Client: The target is a peptidase inhibitor family I36 protein from Sanguibacter, and what I have may be only one domain of it. Target sequence: MVAVVTLLGFAPVTASASDGVGESDGSEPVVQLFSEAQCTSGAFCVWSEPSFAGIYRGVASTAPLSTGFVNSKSLWNRSSRAARVYSGTGGTGSWVCYTPSMKIASLSVPARSVALLASSSC
The binder is a minibinder of 91 residues. Starting sequence: GELNLKGYKIIIEETPSEDGNLIEINAIRLPKDPNPFTLTTDLDEMNEQQDELKAIFEKKYPDYDVDGNMKPFDYKGVIQLGYKFTLTKKQ

The predicted pose of the binder on its target:
């Protein structure tokens, strides 16, 4: 459950909230709530820690992208396409395939690179 | 059915099509020890096991082409990695 802090601000000159509140600078109550928000629609998302925490990498294309970490411990396929998670960089090595809408809060699989497929099927 | 392979119990679920041109096989690999669920998956080991399973199904179904890949499965509420094989009738 996201704890809603009272409205609070930040230091904006840009109109993020011209009616004085600027942003709420309330601390995030739970990292995992904001970690899920990192995964935007159309992306396949991997995290280095369980529950969508730690280092984040999102991919929205078929070109393999390095994650910057070794193992994925959570992931979410918010794309309409299947996704592969590879043990090597650059789409090399062994891989596991994940269909659209899969959301896994706890696993541990090598994940040095990720890519979407053109198909929605594994 | 089930198989034991390199100390893993593997749950086999086969679903043939009505016309016999397709067989889908889910091979769900259960962990050797329930305690180490957080250990990183050894994908080299899984690749070897995938090849062994492919050979088993090629022998069992010699009139089919066997193709497969690793994917997660929900087994009794727990995510387990395993293999999905698609067997397509030759010719």
């Amino acid at each position: 459950m996201v704890a809603v802090v009272t409205l609070l601000g930040f230091a904006p000159v840009t109109a993020s909230a011209s009616d004085g509140v600027g942003e709420s600078d309330g601390s995030e109550p739970v990292v995992q709530l904001f970690s899920e928000a990192q995964c935007t629609s159309g992306a396949f998302c991997v995290w280095s820690e369980p529950s969508f925490a730690g280092i984040y990498r999102g991919v929205a294309s078929t070109a393999p992208l390095s994650t910057g970490f070794v193992n994925s411990k959570s992931l979410w396929n918010r794309s309409s396409r299947a996704a592969r998670v590879y043990s090597g960089t650059g789409g090399t090595g062994s891989w596991v395939c994940y269909t659209p809408s899969m959301k896994i809060a706890s696993l541990s699989v090598p994940a040095r690179s990720v890519a979407l497929l053109a198909s929605s099927s594994c | 059915g089930e198989l034991n392979l390199k100390g893993y119990k593997i749950i086999i679920e086969e679903t043939p099509s009505e016309d016999g041109n397709l067989i889908e096989i889910n091979a769900i690999r259960l962990p050797k020890d329930p305690n180490p669920f957080t250990l990183t998956t050894d994908l080299d080991e899984m690749n070897e096991q995938q090849d062994e399973l492919k050979a088993i199904f090629e022998k069992k179904y010699p009139d089919y082409d066997v193709d497969g890949n690793m994917k997660p499965f929900d087994y009794k509420g727990v995510i387990q990695l395993g293999y999905k094989f698609t067997l397509t009738k030759k010719q």
Where on the target does it sit?

Consultant: On a patch made of strand and loop. The strand part runs through the target's W95, V96, C97 and Y98, with M102 and I104 close by. The loop part includes the target's S87, S94, S108, V109 and P110, plus S121 and C122 near the chain's end. It is a mostly greasy surface with a polar rim of serines. The binder meets it with a loop (T40, T41), its first helix (L43, N47) and its fourth strand (N69, M70, P72), while its fifth strand lies alongside. In the starting model, M70's backbone hydrogen-bonds with the backbone of the target's C97, and T41's does the same with S108.

Client: How far can I trust what you tell me about each swap?

Consultant: Treat it all as computed. The structures and the verdicts on binding both come from a structure prediction model, and no laboratory has tested any of them. The starting design is the first baseline, and a variant replaces it only if it is predicted to bind better.

Client: Take L81H, in the binder's fifth strand. Does this variant bind the target more tightly or more loosely than the baseline?

Consultant: More loosely, and by a wide margin, according to the prediction. The baseline stays. L81 only grazes the target's V96 and V109, yet with H81 the model no longer settles on a placement it trusts, so there are no new contacts to read. A likely reason is polarity: histidine is a poorer match than leucine for two valines.

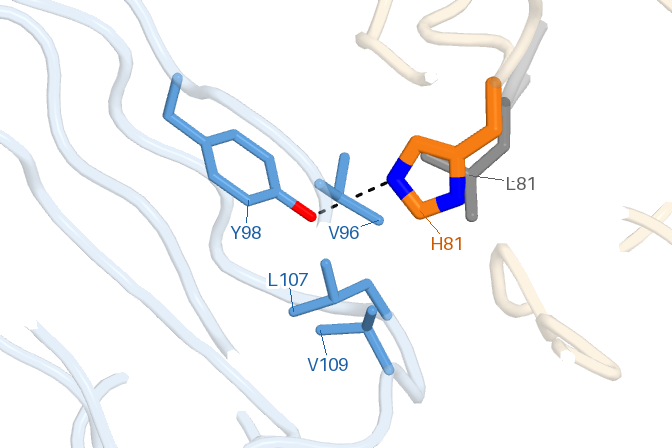
Close-up of L81H, with the old side chain in gray, the new one in orange and the target's V96, Y98, L107 and V109 in blue. These views use one predicted model apiece and draw its polar contacts as dashes; the discussion ignores those that don't recur across predictions.

Client: Briefly: T41N, in the loop before the first helix, and binding?

Consultant: Impairs it, the model predicts, so T41 stays. In the baseline, T41 bonds to the target's S108 twice, once backbone to backbone and once from its side chain to S108's backbone. N41 keeps the side-chain bond but loses the backbone pairing. L81 now packs against V96, which doesn't make up the difference. The lost pairing may be the cost, since both side chains are polar and can hydrogen-bond.

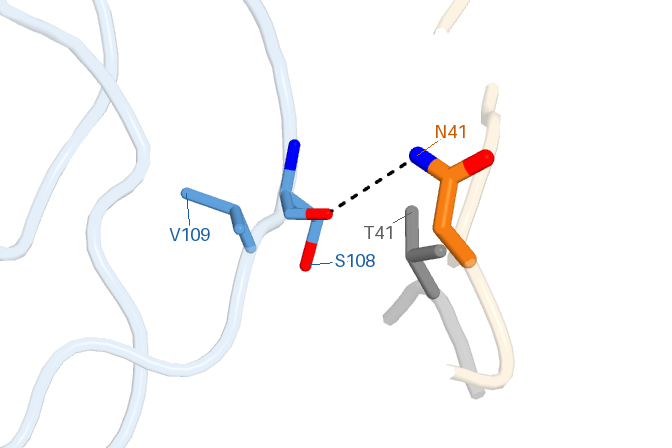
Close-up of T41N with the target's S108 and V109.

Client: Does I79L, in the fifth strand, weaken or strengthen the binder's association with the target?

Consultant: Does neither, as far as the prediction can tell, and the baseline is unchanged. I79 lies just within reach of the target's I104, and L79 packs against it properly. Elsewhere, K71 gains a contact with C122, but T41 loses its side-chain bond to S108 and P72 loses its contact with I104. These gains and losses may roughly cancel. Isoleucine and leucine are also alike in size and greasiness.

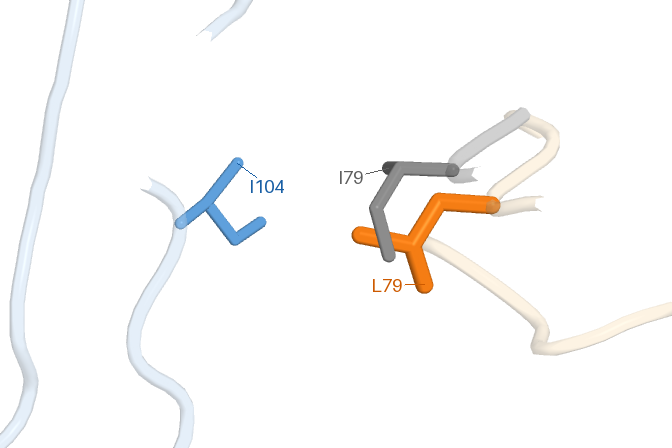
Close-up of I79L with the target's I104.

Client: Would L43E, in the first helix, tighten or loosen the grip on the target?

Consultant: Loosen it, severely, in the model's estimate. L43 stays. It packs on the target's S94 and P110, and with E43 the model can't place the binder with any confidence. The probable trouble is charge: glutamate brings a negative one to a spot where leucine was resting on proline, and neither S94 nor P110 carries a charge to balance it.

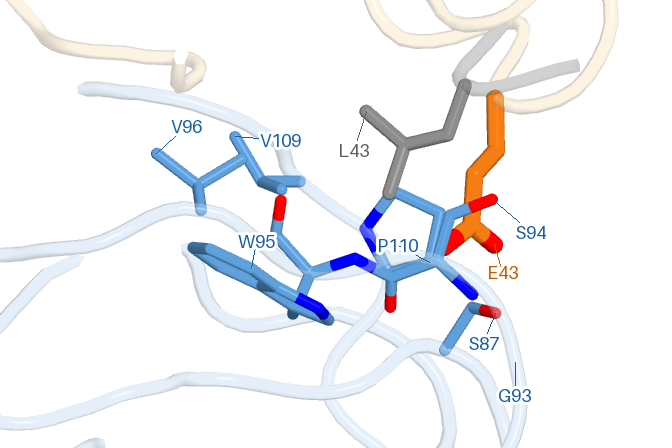
Close-up of L43E, the variant laid onto the earlier design's pose, with the target's S87, G93, S94, W95, V96, V109 and P110.

Client: Now T40Y, in the loop beside T41. Is this variant predicted to bind more tightly or more loosely than the baseline?

Consultant: More loosely, on the model's reckoning, so the swap is dropped. T40 hydrogen-bonds to the target's S108 and packs on both S108 and P110. Y40 still rests on S108, but the hydrogen bond and the P110 contact are gone, and so is the side-chain bond from neighbouring T41 to S108. Tyrosine is much larger than threonine, and its bulk may be what disturbs this part of the loop.

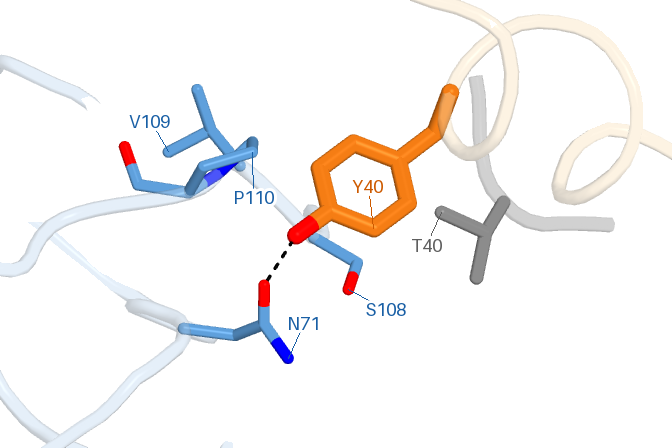
Close-up of T40Y, the old binder laid onto the new pose, with the target's N71, S108, V109 and P110.

Client: Briefly: L81F, and binding?

Consultant: Improves it, by the model's prediction, and F81 joins the baseline. Where L81 only skimmed V96 and V109, F81 packs firmly on the target's V96. Phenylalanine is greasy like leucine but larger, which probably lets it cover more of the valine. That also fits the poor showing of the more polar histidine here.

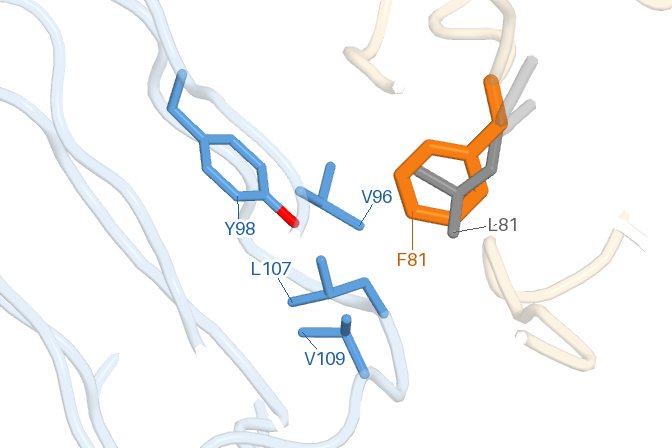
Close-up of L81F with the target's V96, Y98, L107 and V109.

Client: With F81 in place, does L43F weaken or strengthen the association?

Consultant: Strengthens it, again as a prediction, and F43 is carried forward together with F81. L43 touches the target's S94 and P110. F43 keeps both and adds S87, W95 and V96. The likely explanation is a broad aromatic side chain reaching more of a largely greasy surface, the same surface on which glutamate's charge did so badly.

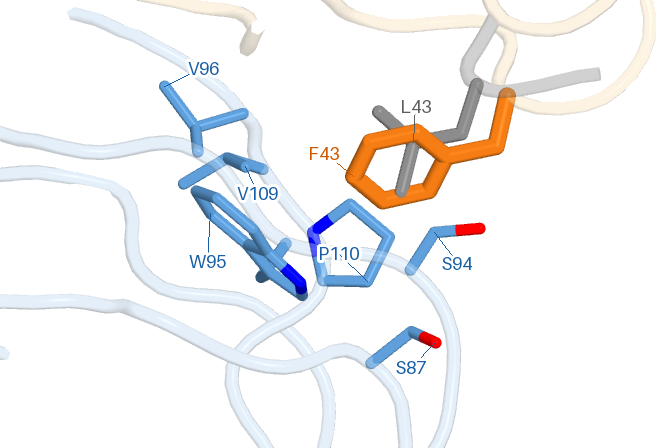
Close-up of L43F with the target's S87, S94, W95, V96, V109 and P110.

Client: Would T40V tighten or loosen the grip?

Consultant: Loosen it, and by a lot, the model expects. T40 remains. The contacts don't explain this one. In the current baseline T40 only brushes the target's S108, and V40 does just the same. Valine is close to threonine in size but lacks its hydroxyl, so lost polarity is a possible factor, though nothing in the contacts accounts for so large a drop.

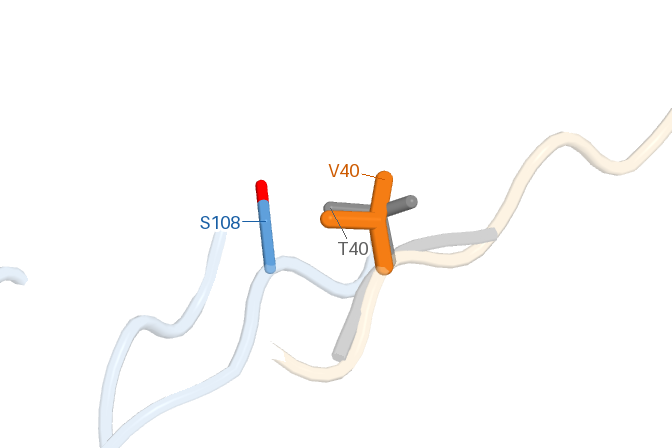
Close-up of T40V with the target's S108.

Client: K84Q is at the far end of the fifth strand. Does it bind more tightly or more loosely than the baseline?

Consultant: Neither; the two are predicted to bind about equally well, and K84 is kept. K84 lightly touches the target's S121 and C122, while Q84 touches only C122, just as lightly. The swap removes a positive charge, but with no acidic target residue among these contacts, that charge probably has little to do.

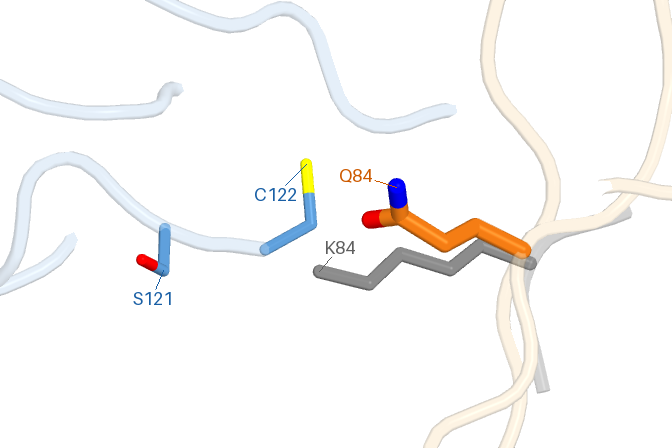
Close-up of K84Q with the target's S121 and C122.

Client: Briefly: M70W, in the fourth strand, and binding?

Consultant: Impairs it, heavily, if the model is right, so M70 stays. Its side chain packs on the target's V96 while its backbone pairs with that of C97. With W70 the model offers no placement worth trusting, and both contacts drop out of view. Tryptophan is far bulkier than methionine, and there may not be room for it against this strand.

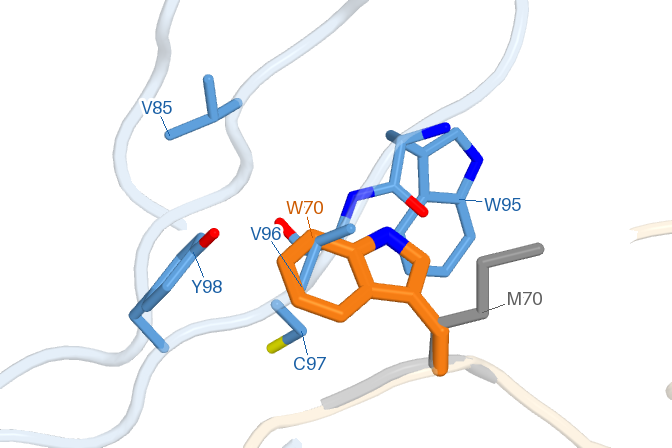
Close-up of M70W, the variant laid onto the earlier design's pose, with the target's V85, W95, V96, C97 and Y98.

Client: Next door is N69. Does N69P weaken or strengthen the association?

Consultant: Weakens it, and the predicted loss is large. N69 is retained. It packs on the target's W95 and C122, and the model finds no dependable arrangement for the P69 variant. One plausible reason is that the swap removes a polar amide side chain that suits this spot.

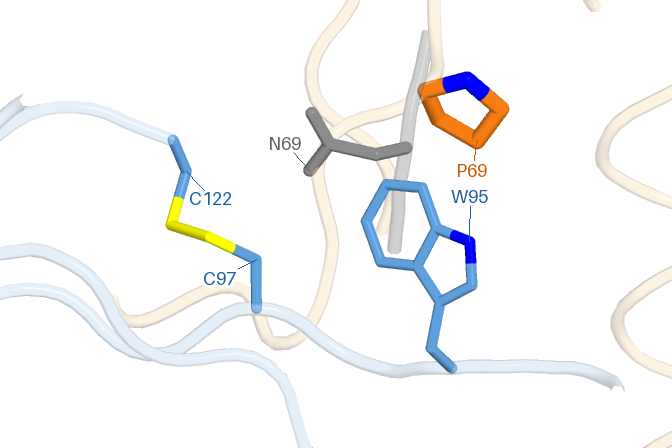
Close-up of N69P, the variant laid onto the earlier design's pose, with the target's W95, C97 and C122.

Client: Would N47D, one helix turn along from F43, tighten or loosen the grip?

Consultant: Loosen it, the prediction says, and N47 stays in the baseline. The contacts don't show why: N47 hydrogen-bonds to the target's S94, and D47 does too. What differs is the charge. Aspartate is nearly the same size as asparagine but negative, and that may be unwelcome here.

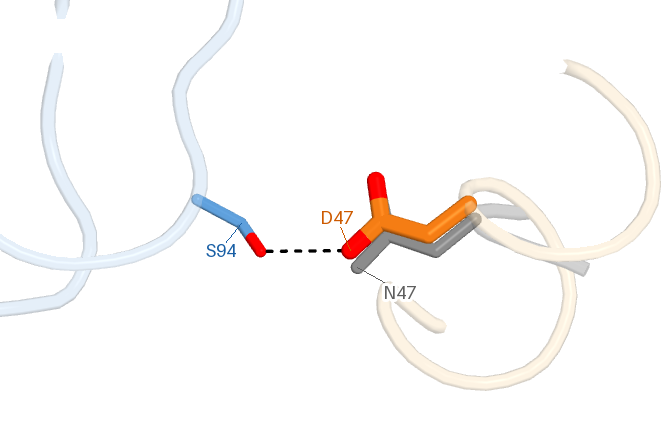
Close-up of N47D with the target's S94.

Client: Back at position 69, consider N69I. Does that variant bind more tightly or more loosely?

Consultant: More loosely, by a large predicted margin, so the asparagine is kept. Here too the model loses confidence in where the binder sits, and the contacts with the target's W95 and C122 can't be relied on. Isoleucine is usually comfortable in a strand, so an awkward backbone is not the obvious culprit. The loss of the polar amide is an explanation that covers both this variant and N69P.

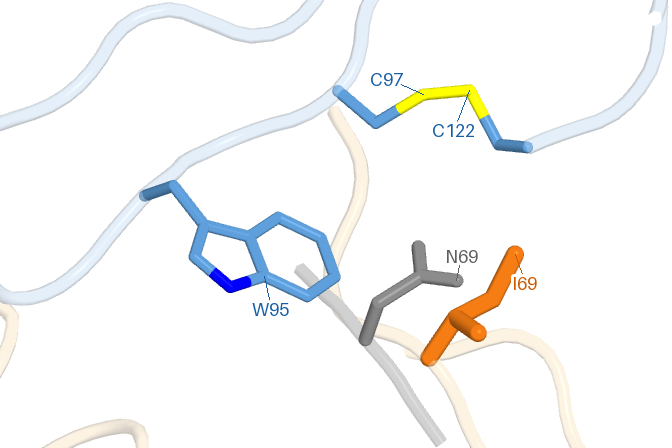
Close-up of N69I with the target's W95, C97 and C122.

Client: Briefly: P72A, further along the fourth strand, and binding?

Consultant: Improves it, with a large predicted gain, and A72 enters the baseline beside F81 and F43. P72 packs on the target's Y98, M102 and I104. A72 keeps Y98 and M102, gives up I104, and adds a backbone-to-backbone hydrogen bond with C97. Around it, I79 now packs on M102 and I104, and F81 reaches Y98. Proline's ring limits backbone hydrogen bonding, so removing it probably allows the new pairing.

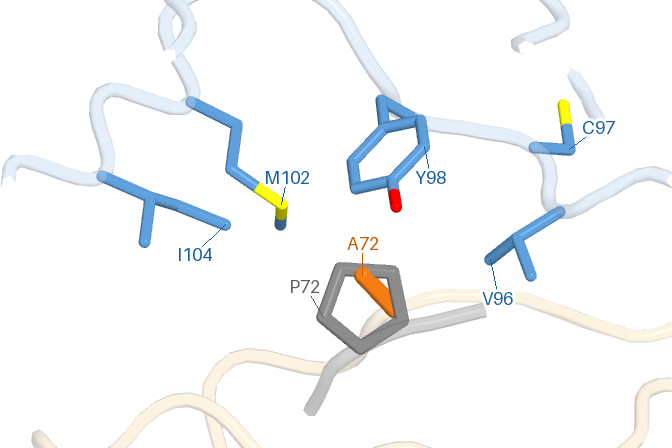
Close-up of P72A with the target's V96, C97, Y98, M102 and I104.

Client: Does D74V, two residues on, weaken or strengthen the association?

Consultant: Weakens it, in the model's view, so D74 stays. The contacts give no explanation: D74 only just meets the target's M102, and V74 does the same. The swap trades a charged side chain for a greasy one, but why that should matter here is unclear.

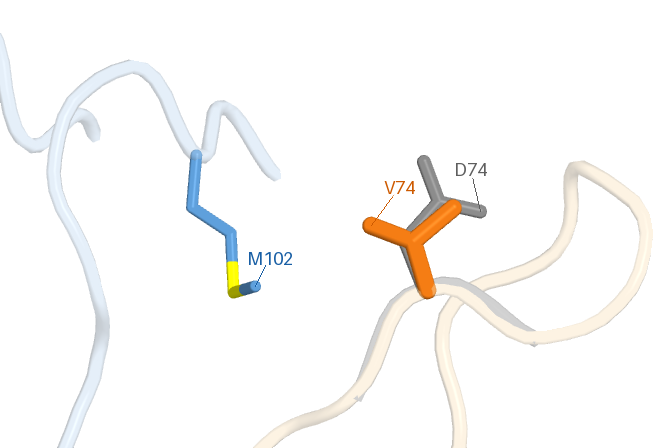
Close-up of D74V with the target's M102.

Client: Would A72V tighten or loosen the grip?

Consultant: Loosen it, by a wide predicted margin, and A72 remains. V72 itself keeps everything A72 has: the backbone bond with the target's C97 and the packing on Y98 and M102. The losses are next door, where I79 lets go of M102 and F81 of both Y98 and V109. T41 regains two bonds to S108 and K71 touches C97, without rescuing the variant. Valine's extra bulk may be crowding those neighbours.

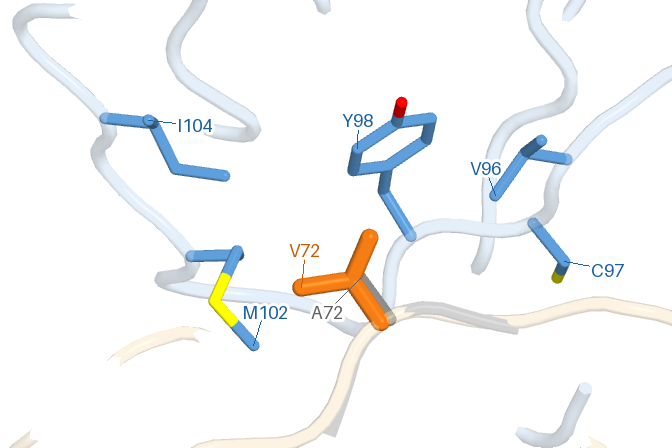
Close-up of A72V with the target's V96, C97, Y98, M102 and I104.

Client: So which design comes out on top?

Consultant: The one carrying L43F, P72A and L81F, which is predicted to bind far better than the start. Its sequence: GELNLKGYKIIIEETPSEDGNLIEINAIRLPKDPNPFTLTTDFDEMNEQQDELKAIFEKKYPDYDVDGNMKAFDYKGVIQFGYKFTLTKKQ
In its model, F43 covers the target's S87, S94, W95, V96 and P110, while F81 packs on V96, Y98 and V109. M70 and A72 both pair with C97 through their backbones, and K84 now hydrogen-bonds to S121.

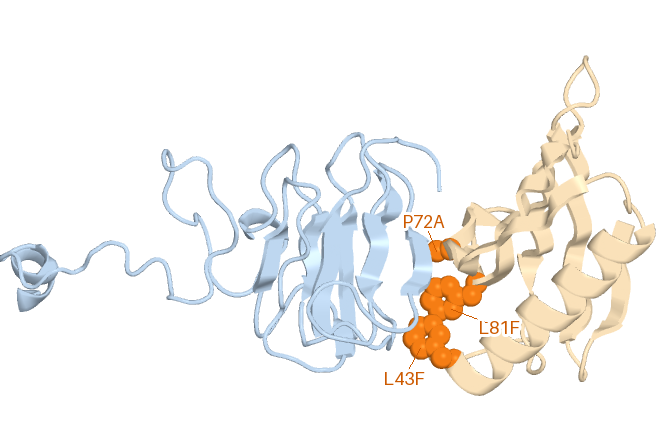
The whole final complex, target in pale blue and binder in pale orange, with the side chains that differ from the start as orange spheres.

Client: What, then, does this target want from a binder?

Consultant: The predictions favor large, greasy aromatics at two places: position 43, over the target's W95, V96 and P110, and position 81, against V96, Y98 and V109. Phenylalanine beats leucine at both, whereas glutamate at 43 and histidine at 81 do badly. Along the fourth strand they favor a close fit with backbone pairing to C97. That means a small residue at 72, where alanine does better than proline or valine, and methionine rather than tryptophan at 70. Position 69 favors asparagine over proline and isoleucine, and position 47 favors neutral asparagine over aspartate, near S94.

In the loop facing S108, threonine is the best choice tried at both 40 and 41, though the contacts only partly say why. The same caution applies to keeping aspartate at 74. Positions 79 and 84 look tolerant, at least of leucine and glutamine. What to avoid, then, is charge or added polarity on the greasy patch, and bulk where the fourth strand lies close to the target.